# Fitting a nanobody to the UPF0102 protein GXX44_04550

How can one binder suit a surface that mixes positive charges, aromatic rings and exposed backbone? The site on the bacterial UPF0102 protein GXX44_04550 presents all three, along a helix and its neighboring strands and loops. Any polar group buried there gives up water and needs a replacement partner.

Target sequence: MKNKRALGNLGEKKALEYLRNLGYDILAVNFYSQRGEIDIIAEDKGTLSFVEVKTRTGKKFGDPEESITLKKRERIVRTALYYLHSRGWPRLSCRFDVLTVKIDPKTGDTEFNLTRDAFQLEGDTYRYVG

Starting nanobody: QVQLVESGGGLAKPGGSLRLSCVATGTKGRPVFMGWYRQAPGKDRELVAEIFGGRLRRYADSVKGRFTISRDDAKNAVYLQMSDLKSEDTAVYYCNIEVISLGSRSADTSDYWGQGTRVTVSS

Co-folded model of the target and the binder:
């Protein structure tokens, strides 16, 4: 892919289509802050899902690099907290999903790998304290 | 104009307690994150504790179990209760707040910092 932005845009469009076919109700796309960006915010059967989209080309996949770094997780979580605050902290459960979109550059054939609940709001960074 | 006024610092003995206070005035949005950072001589500023919306708290590992952060939205204030103080807690403590305004698909943030209050823990 000659243009990284074009590849990302294609991957995002394919990700949206895939998620809608799974029954996700898309609430926002490219929600951003100074601390980070969330690619897709959606509702999946009563759960608020913050989705990170990773787009790949070629056949070299399955690498642990599909994991989100701790620094990236912190940025995503903080941006999600901004979103939740702005919406009055809805009564929905929330989770963080990772969707890998693998595109064969020769055929355009696309493979999806959705990991639901790949990391949690309270996992590495924040805790509810009552 | 936004101003953050810290108070409650001073001298303490090891094992002692202090309570830091920070009152924010002049904010045009609601503070979302309120927190405390510290900077010891010769070291970088580090997060001590922060609180989001009164529900979620984050603490540096070095202060977990000893420090407690809280906020009072009516006073636009954030507090740090410091217990079981140690010499390594000696630092200038800075109040920090983030104020958010929302667009349709963005959150714009503004960071504000206090002038700092000194905490010294010594025998």
């Amino acid at each position: 892919m000659k243009n990284k932005r074009a590849l990302g845009n294609l991957g995002e469009k394919k990700a949206l289509e895939y998620l809608r076919n799974l029954g996700y109700d898309i609430l926002a796309v490219n929600f951003y802050s100074q601390r980070g960006e969330i690619d897709i915010i959606a509702e999946d059967k009563g759960t608020l899902s913050f989705v990170e989209v990773k787009t790949r080309t070629g056949k070299k996949f399955g690498d642990p690099e599909e994991s989100i770094t701790l620094k990236k997780r912190e940025r995503i979580v903080r941006t999600a907290l901004y979103y939740l605050h702005s919406r009055g902290w809805p009564r929905l459960s929330c989770r963080f999903d990772v969707l890998t979109v693998k595109i064969d550059p020769k055929t355009g054939d696309t493979e999806f790998n959705l990991t639901r609940d790949a990391f949690q709001l309270e996992g590495d960074t924040y805790r509810y304290v009552g | 104009q936004v101003q953050l006024v810290e108070s409650g610092g001073g001298l303490a003995k090891p094992g002692g307690s202090l309570r830091l206070s920070c009152v924010a005035t002049g904010t045009k949005g609601r503070p979302v994150f309120m927190g405390w950072y510290r900077q010891a001589p010769g070291k970088d500023r580090e997060l001590v504790a922060e609180i989001f919306g009164g529900r979620l708290r984050r603490y540096a590992d070095s202060v977990k179990g000893r420090f407690t952060i809280s906020r009072d939205d009516a006073k636009n204030a954030v507090y740090l209760q410091m217990s079981d103080l140690k010499s390594e807690d000696t630092a200038v403590y800075y109040c920090n707040i983030e104020v958010i305004s929302l667009g349709s698909r963005s959150a714009d943030t503004s960071d504000y910092w206090g002038q700092g209050t000194r905490v010294t823990v010594s025998s």

All structures and binding effects here come from computation, not experiment. Residues are numbered sequentially along each chain, not by an antibody scheme. Every substitution is in the nanobody, whose binding loops are CDR1, CDR2 and CDR3. Each mutant is made from and compared with the running best, initially the starting design.

## 1. Position 53

What does Gly53 to Ser do in CDR2?

Prediction: The substitution is advantageous and enters the running best. Glycine has no steady target contact, whereas serine grazes target His85. Binder Arg55 meanwhile loses its packing on target Tyr128. So light a touch hardly explains the gain, though serine may also steady the loop.

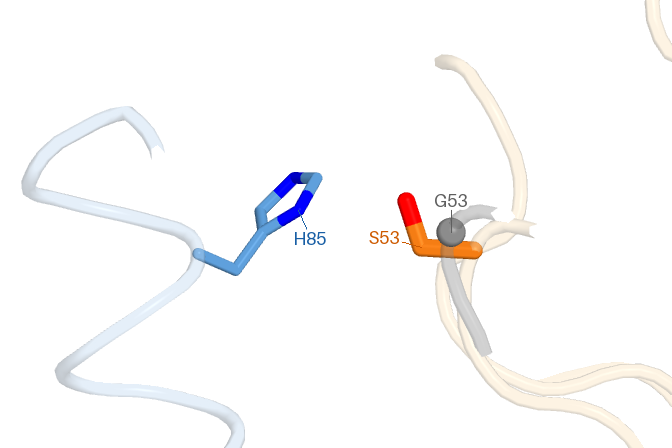
Gly53 to Ser beside target His85, with the old side chain gray, the new orange and target residues blue, as in all close-ups. Each close-up shows one of several predicted models, with close polar atoms joined by dashes; a bond that most other predictions lack is treated as absent in the text.

## 2. Position 30

How does Arg30 to Ile fare in CDR1?

Prediction: It is tolerated, without gain, so Arg30 stays. Neither residue holds a steady target contact, which may explain why trading charge for hydrocarbon matters little.

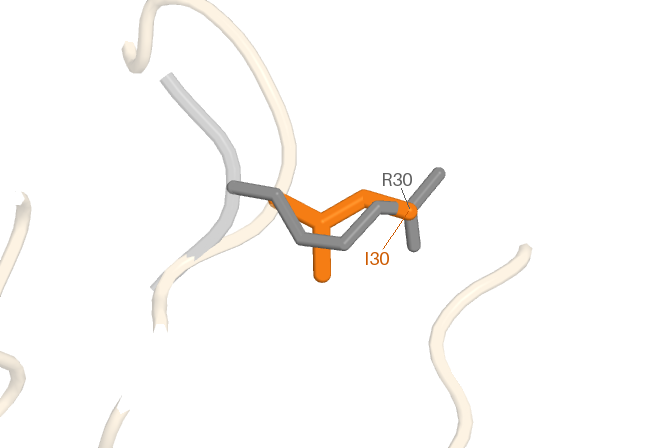
Arg30 to Ile, with no target residue close enough to draw.

## 3. Position 98

What follows from Glu98 to Trp in CDR3?

Prediction: The mutant ranks far lower and is dropped. Glutamate forms salt bridges with target Arg35 and Arg78 and a hydrogen bond to target Tyr82. With tryptophan, the nanobody cannot be placed reliably. A bulky, neutral ring probably cannot satisfy this positively charged patch.

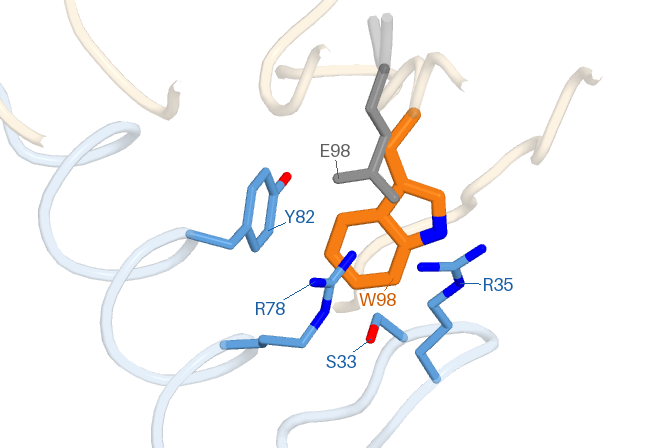
Glu98 to Trp near target Ser33, Arg35, Arg78 and Tyr82.

## 4. Positions 54 and 98

What about Gly54 to Trp in CDR2 with Glu98 to Thr?

Prediction: The pair is damaging and is discarded. Gly54 only brushes target Val129, while threonine lacks the charge for Glu98's salt bridges. The mutant's binding arrangement is uncertain. Lost charge is a plausible cause, but the added bulk at 54 could contribute.

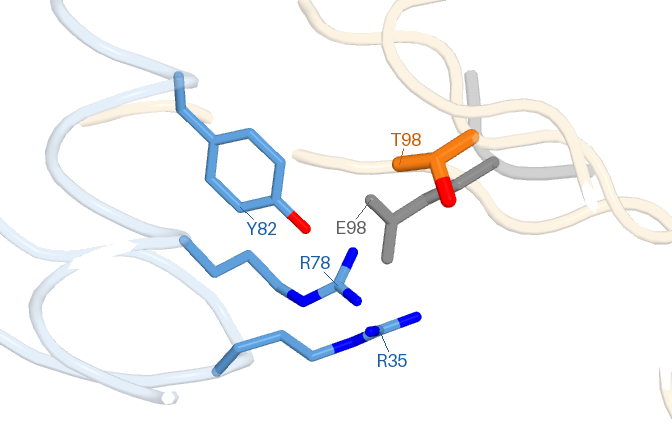
Glu98 to Thr near target Arg35, Arg78 and Tyr82.

## 5. Position 57

How does Arg57 to Ala compare in CDR2?

Prediction: It ranks higher and becomes the running best. Arginine's packing on target Val129 goes, but the backbone hydrogen bond with target Arg127 survives. Binder Arg30 gains a backbone hydrogen bond to target His85, and binder Leu56 gains packing on target Leu121. Removing a long, positive side chain near Arg127 may let the loops settle better.

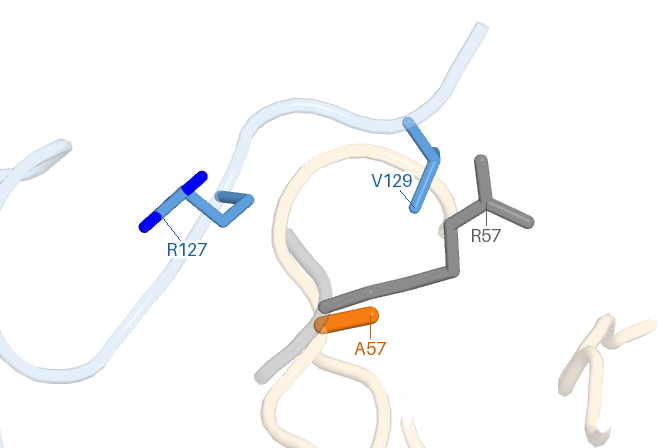
Arg57 to Ala beside target Arg127 and Val129.

## 6. Position 58

What is the effect of Arg58 to Lys in CDR2?

Prediction: The ranking holds level, and Arg58 remains. Both side chains pack on target Thr125 and Tyr126. Lysine loses a salt bridge with target Glu74 but also avoids a close approach to the like-charged target Arg78, so the changes may cancel.

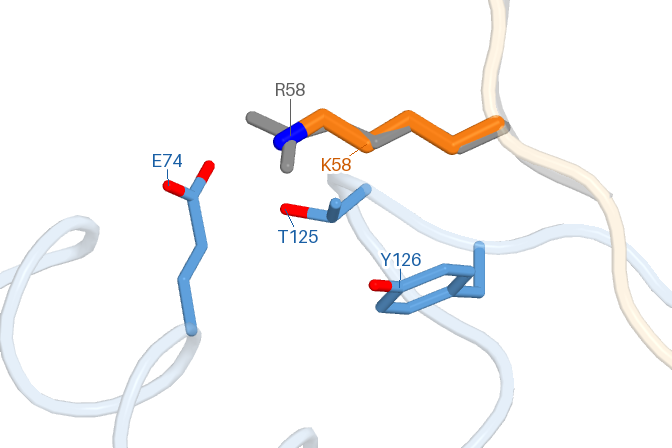
Arg58 to Lys near target Glu74, Thr125 and Tyr126.

## 7. Positions 57 and 110

What happens with Ala57 to Arg plus Ser110 to Glu in CDR3?

Prediction: This mutant ranks lower and is set aside. Arg57 keeps the backbone bond with target Arg127 and packs on target Val129, but binder Arg30 loses its bond to target His85. Neither residue at 110 touches the target steadily. Mutant 5 points toward arginine as the cause, though Glu110 is not tested alone.

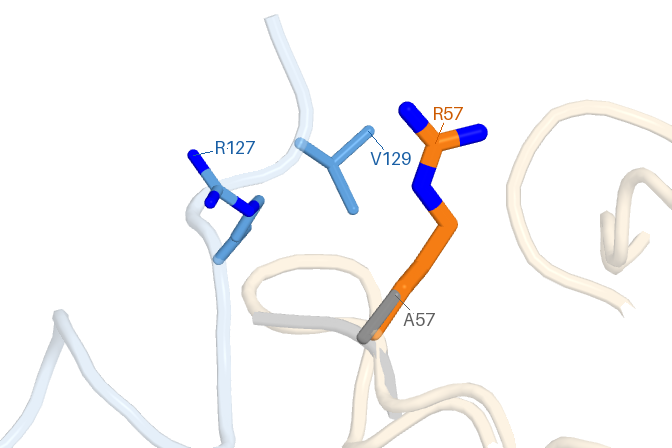
Ala57 to Arg beside target Arg127 and Val129.

## 8. Position 50

Where does Glu50 to Trp in CDR2 rank?

Prediction: It is severely damaging, so Glu50 stays. Glutamate makes a salt bridge with target Arg78 and a hydrogen bond to target Tyr126, whereas tryptophan only packs on target Leu81 and Tyr126. New contacts appear with target Asp124, Thr125 and Val129, while CDR1 loses some with Tyr82, His85 and Tyr126. Packing apparently cannot replace the charge pair.

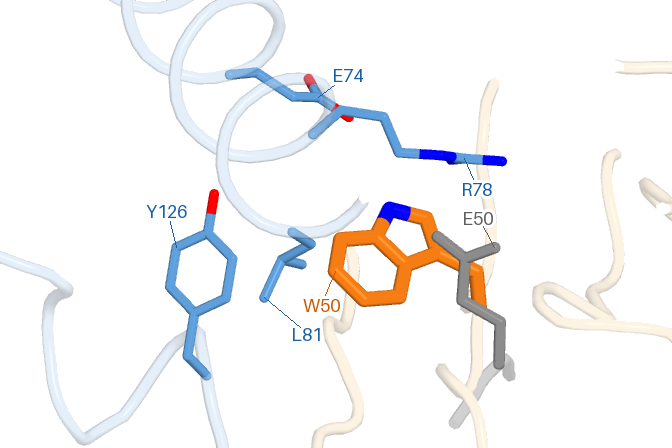
Eye-level with the interface, Glu50 to Trp near target Glu74, Arg78, Leu81 and Tyr126.

## 9. Positions 55 and 105

What comes of Arg55 to Gly in CDR2 with Arg105 to Asn in CDR3?

Prediction: The combination is advantageous, and both join the running best. Gly55 gives up packing on target Trp89 but keeps the backbone bond with target Val129. Asn105 retains the backbone bond with target Tyr32, adds hydrogen bonds to the backbone of target Val29 and Asn30, and packs on target Phe31.

Elsewhere, binder Ser53 now hydrogen-bonds to target His85, and binder Ile51 and Leu56 reach target Val129 and Glu122, respectively. Shedding positive charge near an arginine-bearing site may help, but neither substitution can be credited alone.

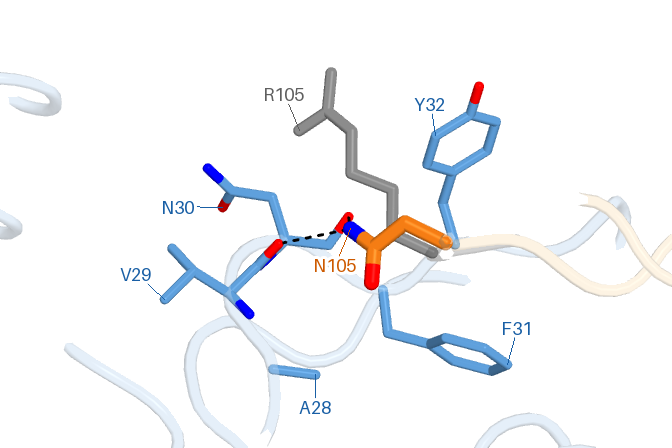
Arg105 to Asn beside target Ala28, Val29, Asn30, Phe31 and Tyr32.

## 10. Position 32

How does Val32 to Phe fare in CDR1?

Prediction: The ranking falls sharply, and Val32 is kept. Valine packs on target Tyr82 and His85, phenylalanine on His85 alone. Binder Arg30 and Ser53 both lose their hydrogen bonds to His85, suggesting that the larger ring disrupts a close fit against the helix.

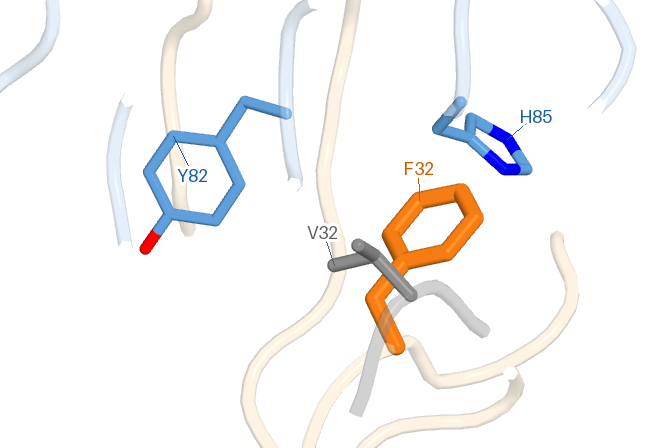
Val32 to Phe against target Tyr82 and His85.

## 11. Position 105

What does Asn105 to Val do?

Prediction: It is tolerated but not adopted. Valine only skims target Asn30, Phe31 and Tyr32, without asparagine's hydrogen bonds, and binder Ala57 loses a contact it has by now made with target Val129. The level outcome suggests that those bonds add little net benefit, perhaps because water serves equally well.

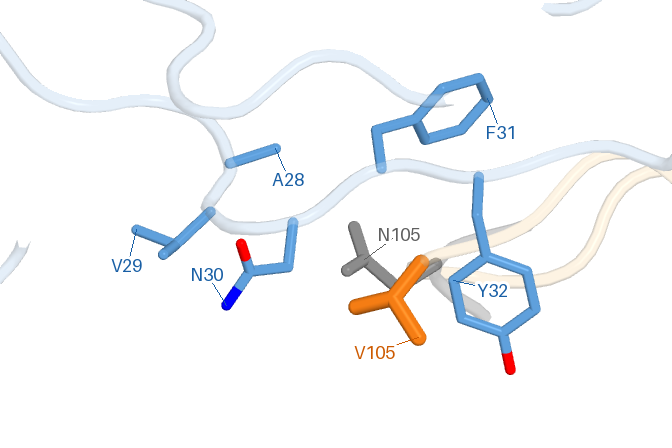
Asn105 to Val beside target Ala28, Val29, Asn30, Phe31 and Tyr32.

## 12. Position 109

What follows from Thr109 to Ser in CDR3?

Prediction: Little changes in the ranking, so Thr109 stays. Serine preserves the backbone hydrogen bond to target Gln34 and the packing on target Tyr82. Threonine's additional hydrogen bond to Gln34 is lost and seems dispensable.

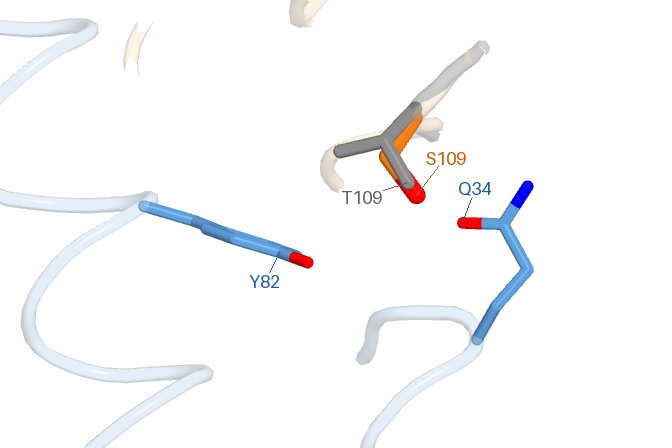
Thr109 to Ser near target Gln34 and Tyr82.

## 13. Position 33

How does Phe33 to Trp compare in CDR1?

Prediction: The mutant is tolerated, leaving the running best unchanged. Tryptophan still packs on target Arg78, Leu81 and Tyr126, though no longer on Tyr82. Binder Glu50 loses its hydrogen bond to target Tyr126, and binder Leu56 its contact with target Glu122. The broader ring may cover enough surface to compensate.

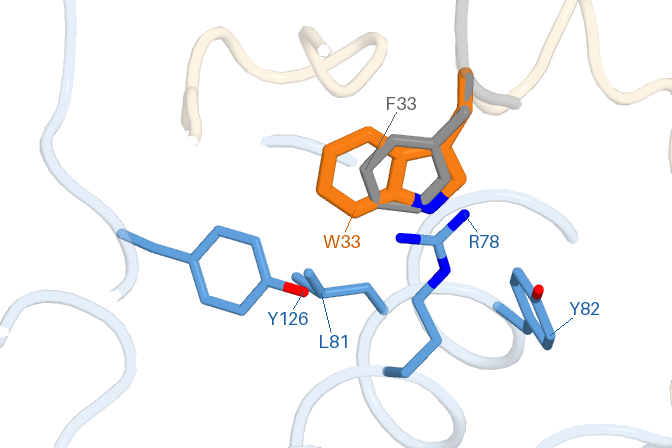
Phe33 to Trp among target Arg78, Leu81, Tyr82 and Tyr126.

## 14. Positions 98 and 108

What about Glu98 to Asp with Asp108 to Thr, both in CDR3?

Prediction: Together they rank lower, and neither is kept. Asp98 retains the salt bridge with target Arg78 and the hydrogen bond to target Tyr82, but loses the bridge to target Arg35 and the packing on Tyr82. Either residue at 108 only grazes target Gln34. Aspartate's shorter reach is a likely cause, though removing the charge at 108 may also matter.

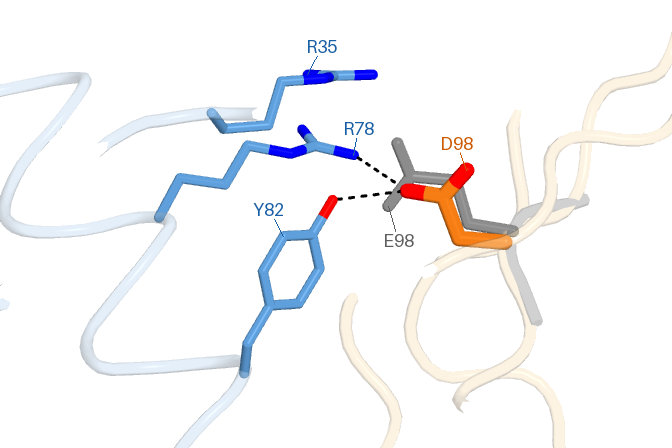
Glu98 to Asp near target Arg35, Arg78 and Tyr82.

## 15. Positions 51 and 58

What happens with Ile51 to Glu and Arg58 to Gln in CDR2?

Prediction: The pair is tolerated and is not carried forward. Glu51 packs on target Val129 as isoleucine does. Gln58 keeps the packing on target Thr125 and Tyr126, shedding both attraction to target Glu74 and repulsion from target Arg78. Binder Glu50 loses its bond to Tyr126, and binder Ala57 its packing on Val129. Both substituted positions look permissive, although opposing effects could be hidden.

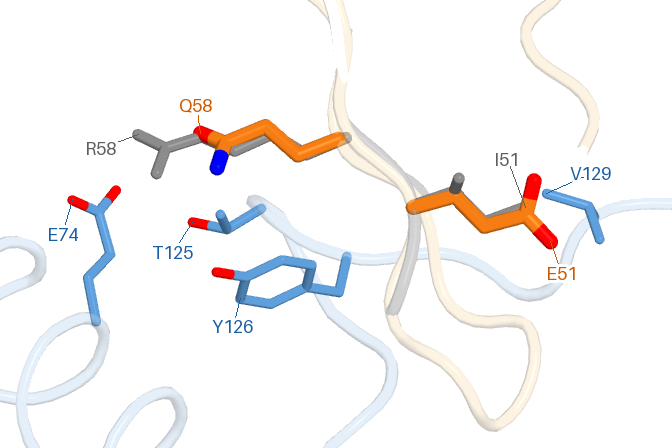
Arg58 to Gln and Ile51 to Glu near target Glu74, Thr125, Tyr126 and Val129.

## 16. Position 56

Where does Leu56 to Glu in CDR2 rank?

Prediction: It proves damaging, so leucine remains. Leu56 nestles among target Leu81, Leu121, Glu122, Tyr126, Arg127 and Tyr128, whereas glutamate holds no steady contact. Binder Arg30, Ile51 and Arg58 also lose contacts. This largely hydrophobic pocket probably cannot repay the cost of stripping water from a carboxylate.

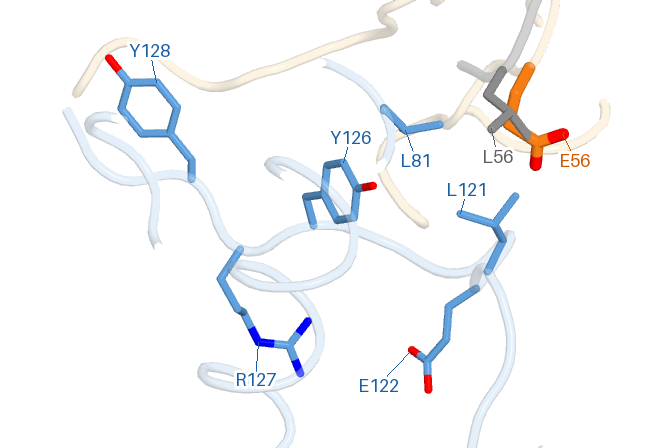
Leu56 to Glu among target Leu81, Leu121, Glu122, Tyr126, Arg127 and Tyr128.

## 17. Position 33

What is the effect of Phe33 to Leu?

Prediction: This mutant ranks lower, and Phe33 stays. Phenylalanine packs on target Arg78, Leu81, Tyr82 and Tyr126, while leucine merely brushes Arg78. Binder Phe52 shifts its contacts from target His85 to Arg78, Tyr82 and Tyr126, and binder Arg30 loses its bond to His85. Since tryptophan is tolerated, the position seems to need a broad aromatic face.

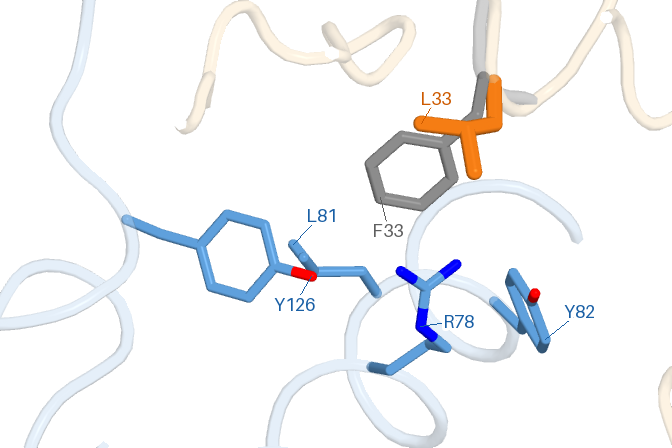
Phe33 to Leu among target Arg78, Leu81, Tyr82 and Tyr126.

## What this target wants from a binder

The overall best is mutant 9, carrying Gly53 to Ser, Arg55 to Gly, Arg57 to Ala and Arg105 to Asn. It ranks far higher than the start, and its interface is predicted with confidence.

Final nanobody: QVQLVESGGGLAKPGGSLRLSCVATGTKGRPVFMGWYRQAPGKDRELVAEIFSGGLARYADSVKGRFTISRDDAKNAVYLQMSDLKSEDTAVYYCNIEVISLGSNSADTSDYWGQGTRVTVSS

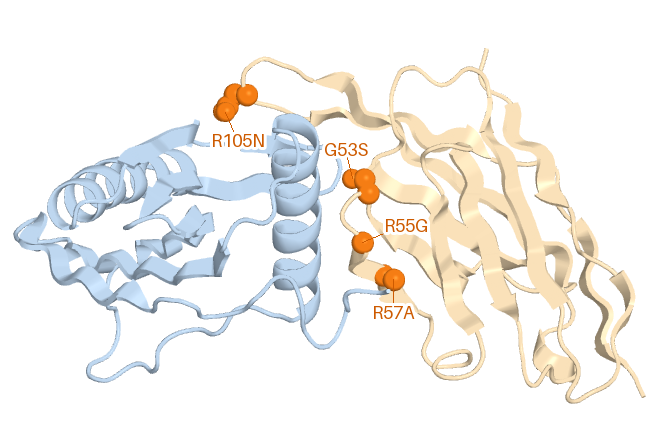
The final complex, with the target pale blue, the binder pale orange and side chains that differ from the start as orange spheres.

The predictions favor glutamates at binder positions 50 and 98, both pairing with target Arg78 and the latter also reaching target Arg35. Around them, they favor an aromatic ring at 33, compact valine at 32 and leucine in the pocket at 56. Serine suits 53, beside target His85. Small residues serve at 55 and 57, where the backbone supplies the hydrogen bonds, though only Ala57 is tested alone. Binder positions 30, 58, 105 and 109 appear more forgiving.

The predictions disfavor replacing either glutamate with a bulky neutral ring, crowding position 32, shrinking 33 to leucine, burying a negative charge at 56 or restoring arginine at 57.